# Reshaping an antibody Fv against NAD kinase

The starting design is an antibody Fv whose loops sit along a stretch of beta strand in NAD kinase (nadK) from Syntrophomonas wolfei subsp. wolfei. All structures and binding outcomes here are computed predictions, not measurements.

Target: MKIILVNNRFKENTEKKAQEIAGQLSALNVEVIIDNGLDEPYAGTVDFIMVLGGDGTMLRAARRYGQRAIPVLGVNMGTVGFLSNIEINELAEYLPLILREEYSLEARMMLEVAVFQQQSLLTRVFCLNELLLRSNSPRMLSFALEISGQKLEPYRGDGLIVSTTTGSTAYSLSAGGPIADPQLDAFIVTPVASHIINKRPLVVSPEREISLHLLEEREAIIGIDGQIKMDFGAENRVLIKRAPHPLLMVNLKAKPFFTSIDRSLQRQ

Starting design: VH: QVQLQQWGAGLLKPSETLSLTCAVYGGSFSGYYWSWIRQPPGKGLEWIGSIYHSGSTNYNPSLKSRVTISVETSKNQFSLKLSSVTAADTAVYYCAREGFLEWSPYGMDVWGRGTLVTVSS VL: DIEMTQSPDSLAVSLGERATINCRSSQSVLYSSNNKNYLAWYQQNPGQPPKLLIYWASTRESGVPDRFSGSGSGTDFTLTISSLQAEDVAVYYCQQYYSTPWTFGQGTKVEIK

Here is the predicted structure of the unmutated complex.
């Protein structure tokens, strides 16, 4: 059995804990590959991915490995989030179930994001939460949104968020989008500080293709999961589709989504 | 190792349609753009167009009115049709894979052997 | 369209000596967001298809000898063969894949002096 152990080298204790867990797994004849974010993603075949950290570390793991249809377990190391399933102090308890593959999987839709210079592909990335288009200057953007080739009336404002249902509790929520059940497959399209009053959030079929481009020369940014930033200009276009594969999240411990919303959003 | 094998008729008369097929072996067809490039004898290279595995196409504007690139995903194949050929279309035609690494394209990393197509005068 | 201009058109170099080929694009091929130049170099031996040598202006493709190196950014690029070998006699092309249509330089023929 071969496992990728994903951590964030910049978080205290995750690197040390990752080495400890790797040692424990090696003693059980499990081959362990550590991904701390510094190197290229591991290219070989693996059976399981264990993410040590919070939602941000899970987002990186999803971008790197989510299209491989490999089970991914979120292990919380402190702050309660939306994407972890078990706590680090419970890992020893659940490890036998992991090794025997006695767990269920929950599929989470991902986005495929392709950025073009005219018609030439510049980059194609996958994300779990959202794409953000935003102004990179004091001036607002004027931009076009197309859904499956259908052009909507132009948008004007600070930007737009296209999120998954998993991403509905992230930036989309702060911008006024709805909380969505992450078991649903949908795009949630949320305007950011729109100057056009009748622009409301849209919930869109996952079978649609979403395209964005600027209508005026402006400095803009595309953000991916709040972690990757790309310059975006008048000659660029971005195409957003449902990714070919969902993230397969491991479920070892019941974690009811709706009761956890209050804890994750209202604590403090 | 990814390999490309290409075939099609090598001798055409003016006004006929050039038709070539490229098959992909030893690797994934999905997730890549697939290109056709041509080279007239003793001359440089010209990109004809590309197709994504899902069927989305990009064509060189100079040829767009005459060019069709298509995929047969179940066979891991893509094809080129160029209508209304003339002697100016005489060239070696190559199929190629557009490489993709680190979330970015990196040029054409695998090429077919080429097919000489001669259009008689 | 982005025009790619190579210089020289042909180059004769003694075995073991340095060969330098220049390529200029009419527009920048740098994608600033990832800091990659969408510029490739190909080698074409007689009767053979082109072979990728360098991508992203300076990254050597797997299996390409260390004597091949690429440099430059934006609009000005250089392919260097540090010590020419007999098997390096070929035509060399630069190519941009930043914007459609994708375009090649006219080629540079490298010969032994």
């Amino acid at each position: 059995m071969k496992i990728i152990l994903v951590n964030n080298r910049f978080k205290e204790n995750t690197e040390k804990k990752a080495q400890e867990i790797a040692g424990q797994l090696s003693a059980l004849n499990v081959e362990v590959i550590i991904d701390n974010g510094l190197d290229e993603p591991y290219a070989g075949t693996v059976d399981f991915i264990m993410v040590l950290g919070g939602d941000g570390t899970m987002l990186r793991a999803a971008r790197r490995y989510g299209q491989r249809a490999i089970p991914v377990l979120g292990v919380n190391m402190g702050t309660v989030g939306f994407l972890s399933n078990i706590e680090i102090n419970e890992l020893a308890e659940y490890l036998p179930l992991i090794l025997r593959e006695e767990y269920s999987l929950e599929a989470r839709m991902m986005l495929e994001v392709a950025v073009f210079q005219q018609q030439s592909l510049l980059t194609r990335v996958f994300c779990l939460n959202e794409l953000l288009l935003r102004s990179n200057s004091p001036r607002m953007l004027s931009f076009a949104l197309e859904i499956s080739g259908q052009k909507l009336e132009p948008y004007r404002g600070d930007g737009l968020i296209v999120s998954t249902t998993t991403g509905s509790t992230a930036y989309s929520l702060s911008a006024g989008g709805p909380i969505a059940d992450p078991q649903l497959d949908a795009f949630i399209v949320t305007p950011v500080a729109s100057h056009i009053i009748n622009k409301r959030p849209l919930v869109v079929s996952p079978e649609r293709e979403i395209s964005l481009h600027l209508l005026e020369e402006r400095e803009a940014i595309i953000g991916i999961d709040g972690q990757i930033k790309m310059d975006f200009g008048a000659e660029n276009r971005v195409l957003i589709k449902r990714a070919p594969h969902p993230l397969l999240m491991v479920n070892l411990k019941a974690k009811p989504f709706f009761t956890s919303i209050d804890r994750s959003l209202q604590r403090q | 190792q990814v390999q490309l094998q290409q075939w099609g008729a090598g001798l055409l008369k003016p006004s006929e349609t050039l038709s070539l097929t490229c098959a992909v072996y030893g690797g994934s067809f999905s997730g890549y753009y697939w290109s056709w490039i041509r080279q007239p004898p003793g001359k440089g290279l010209e990109w004809i167009g590309s197709i994504y595995h899902s069927g989305s196409t990009n064509y060189n504007p100079s040829l767009k009115s005459r060019v069709t690139i298509s995929v047969e995903t179940s066979k891991n194949q893509f094809s080129l049709k160029l209508s209304s050929v003339t002697a100016a279309d005489t060239a070696v035609y190559y199929c190629a894979r557009e490489g993709f690494l680190e979330w970015s394209p990196y040029g054409m990393d695998v090429w077919g052997r080429g097919t000489l197509v001669t259009v008689s005068s | 369209d982005i025009e790619m201009t190579q210089s020289p058109d042909s180059l004769a170099v003694s075995l073991g000596e340095r060969a330098t080929i220049n390529c200029r694009s009419s527009q920048s091929v740098l994608y600033s967001s990832n800091n990659k130049n969408y510029l490739a170099w190909y080698q074409q031996n007689p009767g053979q298809p082109p072979k990728l040598l360098i991508y992203w202006a300076s990254t050597r493709e797997s299996g390409v000898p260390d004597r091949f190196s690429g440099s430059g950014s934006g609009t000005d690029f250089t392919l260097t063969i540090s010590s020419l070998q007999a098997e390096d006699v070929a035509v060399y092309y630069c190519q941009q894949y930043y914007s459609t249509p994708w375009t090649f330089g006219q080629g540079t023929k490298v010969e032994i002096k």

Numbering runs sequentially along each chain, not by an antibody scheme. Binder residues are marked VH or VL, and unmarked residues belong to the target.

In CDR-H3, the backbone of VH W103 hydrogen bonds to T123 and R124, while VH F100 and VH P105 lie against L121. VH Y52 also holds R124. Light-chain tyrosines gather around L122, CDR-L3 meets S120, and VL S33 reaches M230 and D231. This design is the first baseline.

## 1. VH G31S + VH S50E + VL W102R

VH G31 bonds to R124 through its backbone, VH S50 has no stable contact, and VL W102 hydrogen bonds to S120. Predicted binding is essentially unchanged, so the baseline stays. Arginine takes over the S120 bond, suggesting that another donor can stand in for the indole, while VH S31 only grazes R124.

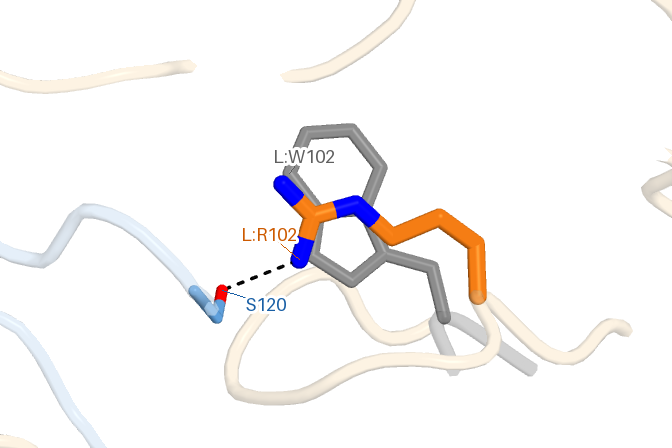
VL W102R beside S120, with the old side chain gray, the new one orange and the target blue. Only one of the repeated predictions is pictured each time, with dashes for its possible hydrogen bonds; the description keeps to bonds found in a majority of the models.

## 2. VH S50E + VH E102K + VL W102R

Neither VH S50 nor VH E102 touches the target consistently, and VL W102 bonds to S120. This variant sharply reduces predicted binding and is dropped. The lysine meets E40, but VH Y52 no longer rests against R124, nor VH W103 against F126. Since the other substitutions are tolerated in variant 1, lysine is the likely cause despite its complementary charge.

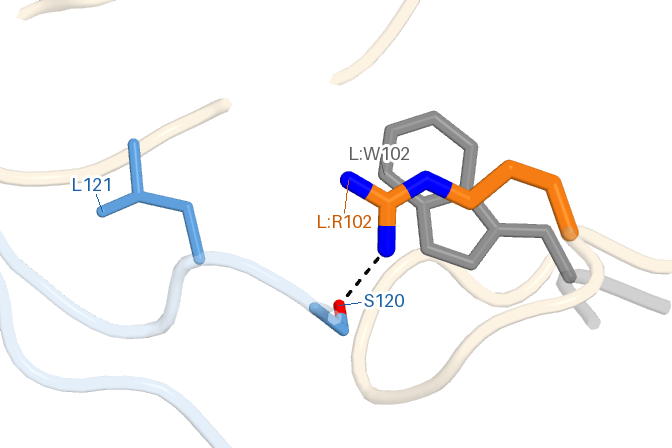
VL W102R with S120 and L121.

## 3. VH S50E + VH W103F + VL W102R

The same pair now accompanies a substitution at VH W103, which lies across R124, V125 and F126. Predicted binding improves slightly, and this becomes the baseline. Phenylalanine gives up F126 but keeps the backbone bonds, and VL R102 holds S120. The contacts do not explain the small gain.

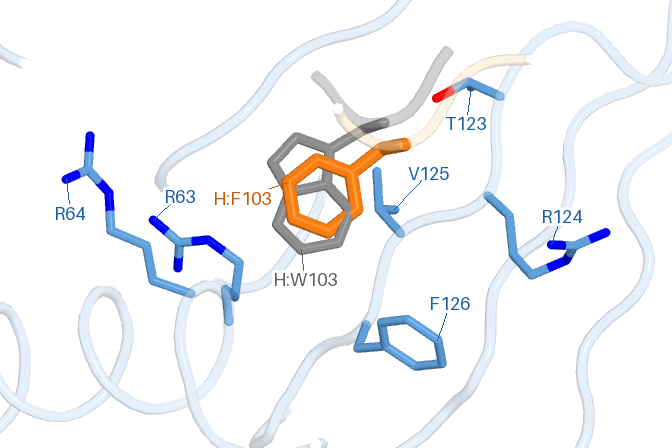
VH W103F among R63, R64 and T123 through F126.

## 4. VL R102S

VL R102 hydrogen bonds to S120. With serine, predicted binding is about the same, and arginine is retained. The bond disappears, but VL S99 gains one to Q118 and VL T100 moves from S120 to Q119, so the loop may compensate by shifting.

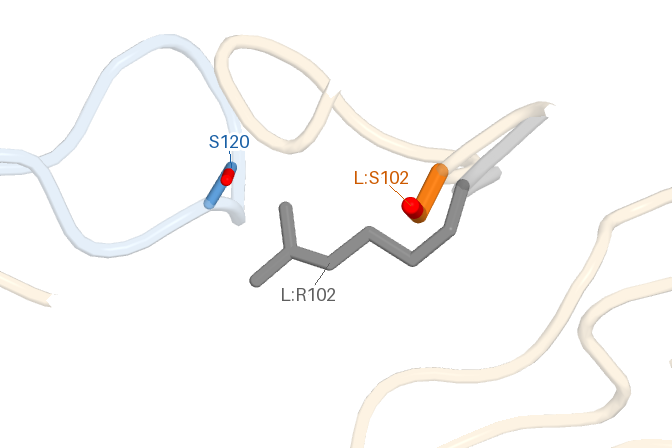
VL R102S next to S120.

## 5. VH F103W + VH P105V

VH F103 sits along T123 to V125, and VH P105 brushes L121 and L122. Predicted binding falls steeply, and the variant is discarded. The complex cannot be modelled reliably, leaving no contacts to read. Tryptophan works in the starting design, so suspicion falls on valine.

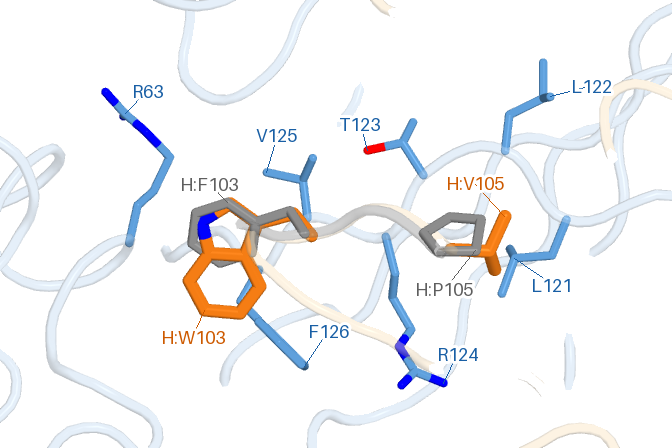
VH F103W + VH P105V with R63 and L121 through F126.

## 6. VH P105L

Here only the proline changes, with its light touch on L121 and L122. Predicted binding is greatly reduced, so proline stays. Again no dependable placement emerges. Proline restricts the backbone, and it probably holds CDR-H3 in a shape that neither leucine nor valine supports.

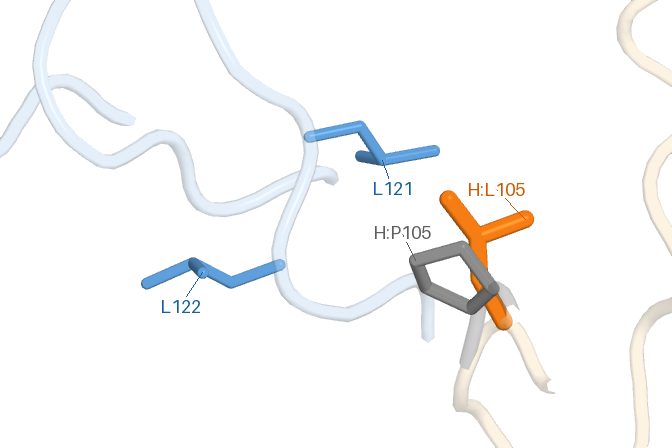
VH P105L beside L121 and L122.

## 7. VH L101K + VH E102H + VH F103W

VH L101 has no lasting contact, VH E102 sits near the similarly charged E40, and VH F103 covers R124 and V125. Predicted binding is improved, making this the baseline. Histidine settles against E40, tryptophan extends to P41 and R64, and lysine stays clear of the target. Relief of charge repulsion and a broader aromatic surface are both plausible reasons, but neither is isolated.

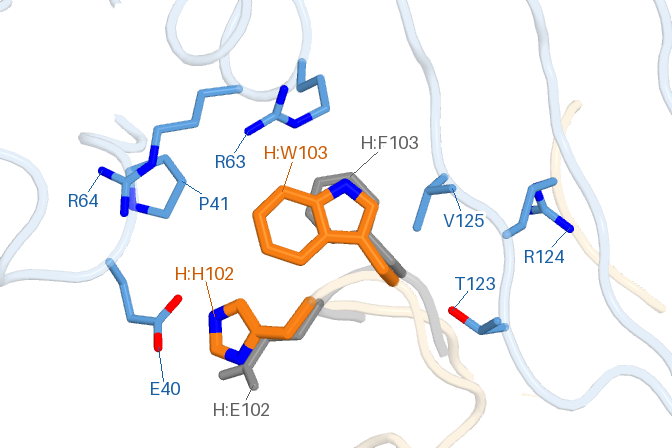
VH F103W + VH E102H with E40, P41, R63, R64 and T123 through V125.

## 8. VH S104T + VL S99T

VH S104 skims L122, and VL S99 skims S120. The pair reduces predicted binding and is not kept. VL T99 gains a bond to Q118, but VH H102 loses E40 and VH W103 loses P41. The added branching may nudge CDR-H3 away from that target loop.

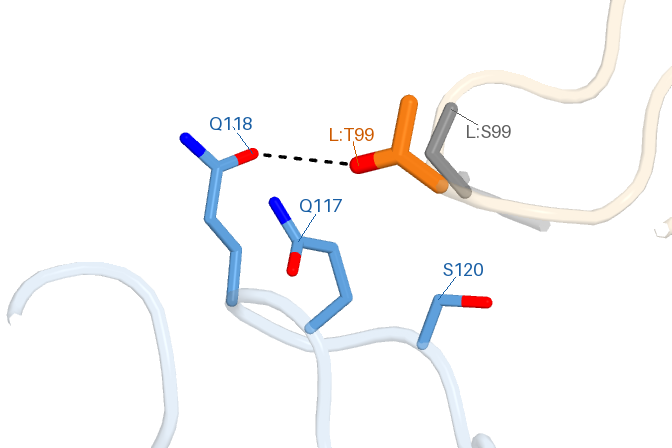
VL S99T with Q117, Q118 and S120.

## 9. VH G31E + VH K101L + VH H102E

In the baseline, VH G31 bonds to R124, VH K101 has no regular partner, and VH H102 leans on E40. Predicted binding is reduced, and the baseline holds. VH E31 loses the backbone bond, and VH E102 leaves E40. Restoring an acid near E40 is a reasonable suspect, though the other substitutions may contribute.

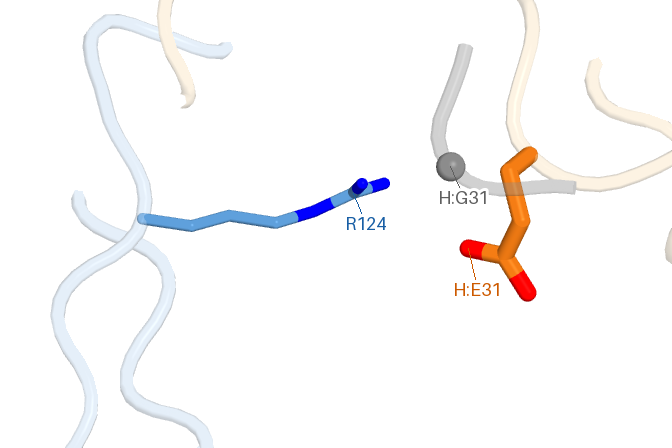
VH G31E beside R124.

## 10. VH Y33F + VH K101L + VH H102E

The same CDR-H3 reversions come with a substitution at VH Y33, which rests on L121. The reduction in predicted binding is large, and nothing carries forward. Phenylalanine scarcely reaches L121, and both the E40 contact and the VH G31 bond vanish. The steeper fall than in variant 9 suggests that the tyrosine hydroxyl helps position CDR-H1.

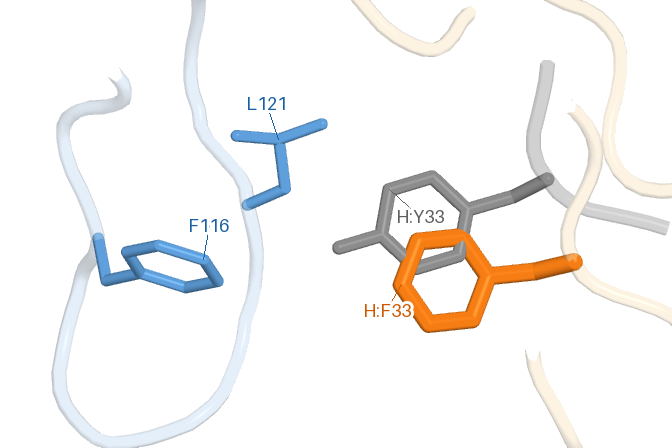
VH Y33F with F116 and L121.

## 11. VH S54E

VH S54 makes no persistent contact. Glutamate leaves predicted binding effectively unchanged and is not adopted. It forms a salt bridge with K241 but also approaches E209, so attraction and repulsion may cancel.

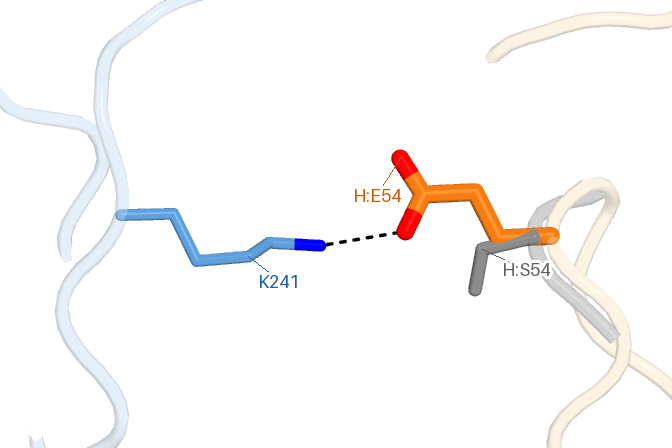
VH S54E near K241.

## 12. VH F100L + VH S104T + VL S99T

VH F100 lies against L121 and R124, while the serines lightly touch L122 and S120. Predicted binding holds roughly level, and the baseline remains. Leucine loses the ring's contacts, but VH T104 bonds to T123 and VH P105 closes on L121. Given variant 8, the effect of the threonines seems to depend on their surroundings.

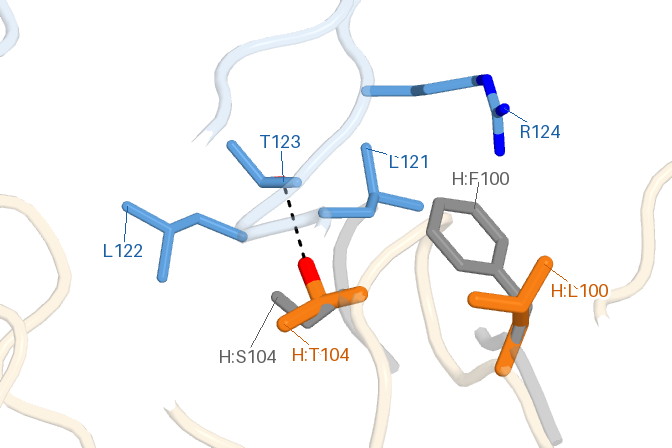
VH F100L + VH S104T along L121 through R124.

## 13. VH S56D + VL S32R + VL N34Y

VH S56 has no stable partner, VL S32 grazes D231, and VL N34 grazes L122. A slight improvement in predicted binding makes this the baseline. VL Y34 hydrogen bonds to T123 and lies against both T123 and M230. Neither new charged residue makes a lasting contact, so tyrosine is the likeliest contributor, though it is not tested alone.

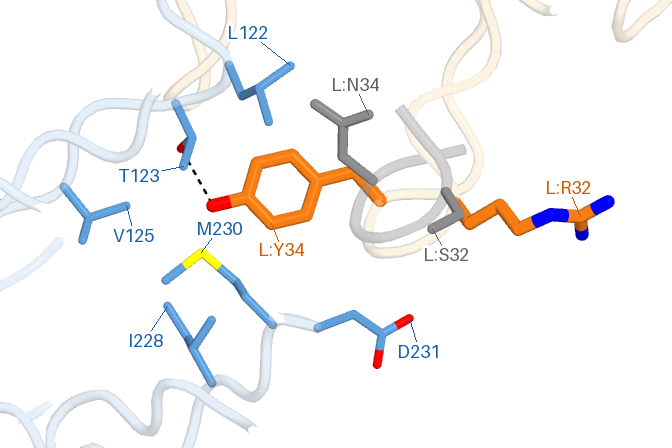
VL N34Y + VL S32R with L122, T123, V125, I228, M230 and D231.

## 14. VH K101L + VL R32S + VL Y34F

Of these residues, only VL Y34 consistently engages the target, at T123 and M230. Predicted binding is reduced, and the variant is set aside. Phenylalanine keeps the ring contacts but cannot bond to T123. That points to the hydroxyl, although removing two positive charges could also matter.

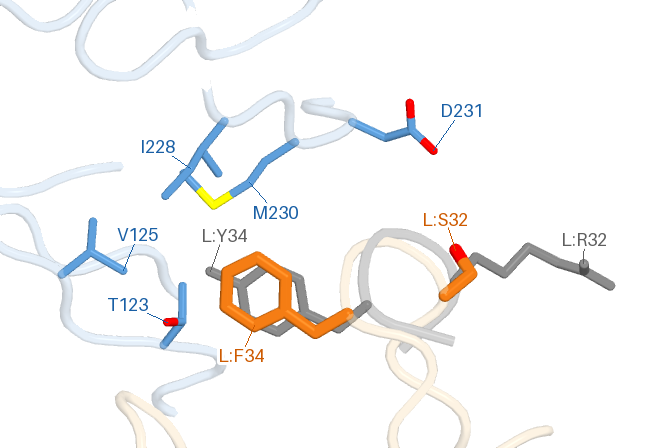
VL Y34F + VL R32S with T123, V125, I228, M230 and D231.

## 15. VH H102Q + VL S99T + VL T100L

VH H102 now hydrogen bonds to E40, VL S99 brushes S120, and VL T100 rests against it. Predicted binding is about unchanged, so the baseline stands. Glutamine preserves the E40 bond, suggesting that a neutral donor is enough. Leucine adds contact with Q119, while VH N58 loses its bond there.

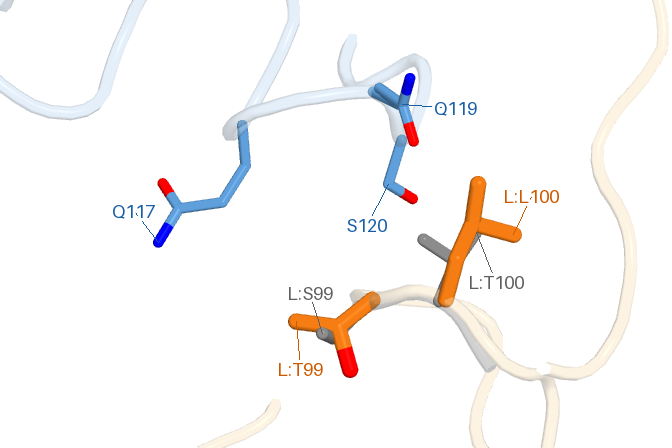
VL T100L + VL S99T with Q117, Q119 and S120.

## The final design and what the target wants

The best design is variant 13, with predicted binding greatly improved over the start and a confidently modelled interface. It carries VH S50E + VH S56D + VH L101K + VH E102H + VL S32R + VL N34Y + VL W102R.

Final design: VH: QVQLQQWGAGLLKPSETLSLTCAVYGGSFSGYYWSWIRQPPGKGLEWIGEIYHSGDTNYNPSLKSRVTISVETSKNQFSLKLSSVTAADTAVYYCAREGFKHWSPYGMDVWGRGTLVTVSS VL: DIEMTQSPDSLAVSLGERATINCRSSQSVLYRSYNKNYLAWYQQNPGQPPKLLIYWASTRESGVPDRFSGSGSGTDFTLTISSLQAEDVAVYYCQQYYSTPRTFGQGTKVEIK

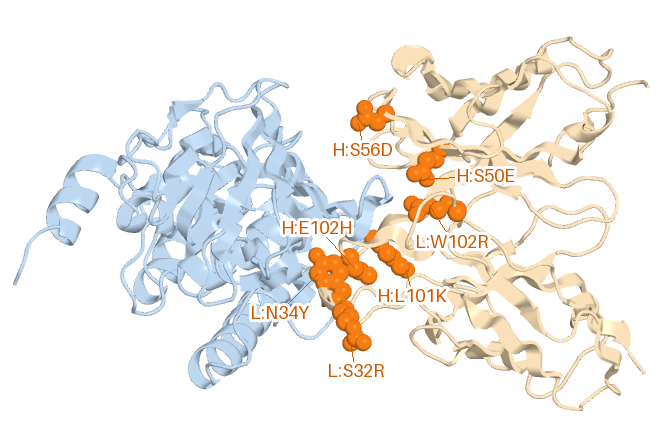
The final complex, with the target pale blue, the binder pale orange and side chains that differ from the start as orange spheres.

The predictions favor a binder that follows the strand from S120 to V125. In CDR-H3, that means an aromatic at VH 103 with its backbone bonded to T123 and R124, proline at VH 105, and histidine or glutamine at VH 102 facing E40. Tyrosine appears preferable at VH 33 against L121 and at VL 34 between T123 and M230, alongside the untested light-chain tyrosines around L122. VL 102 is more permissive, accepting tryptophan, arginine or serine.

The clearest predicted liability is replacing VH P105 with a bulkier aliphatic residue. With less certainty, because the substitutions come in groups, the predictions also disfavor lysine or glutamate at VH 102 and removing the hydroxyl from VH Y33 or VL Y34.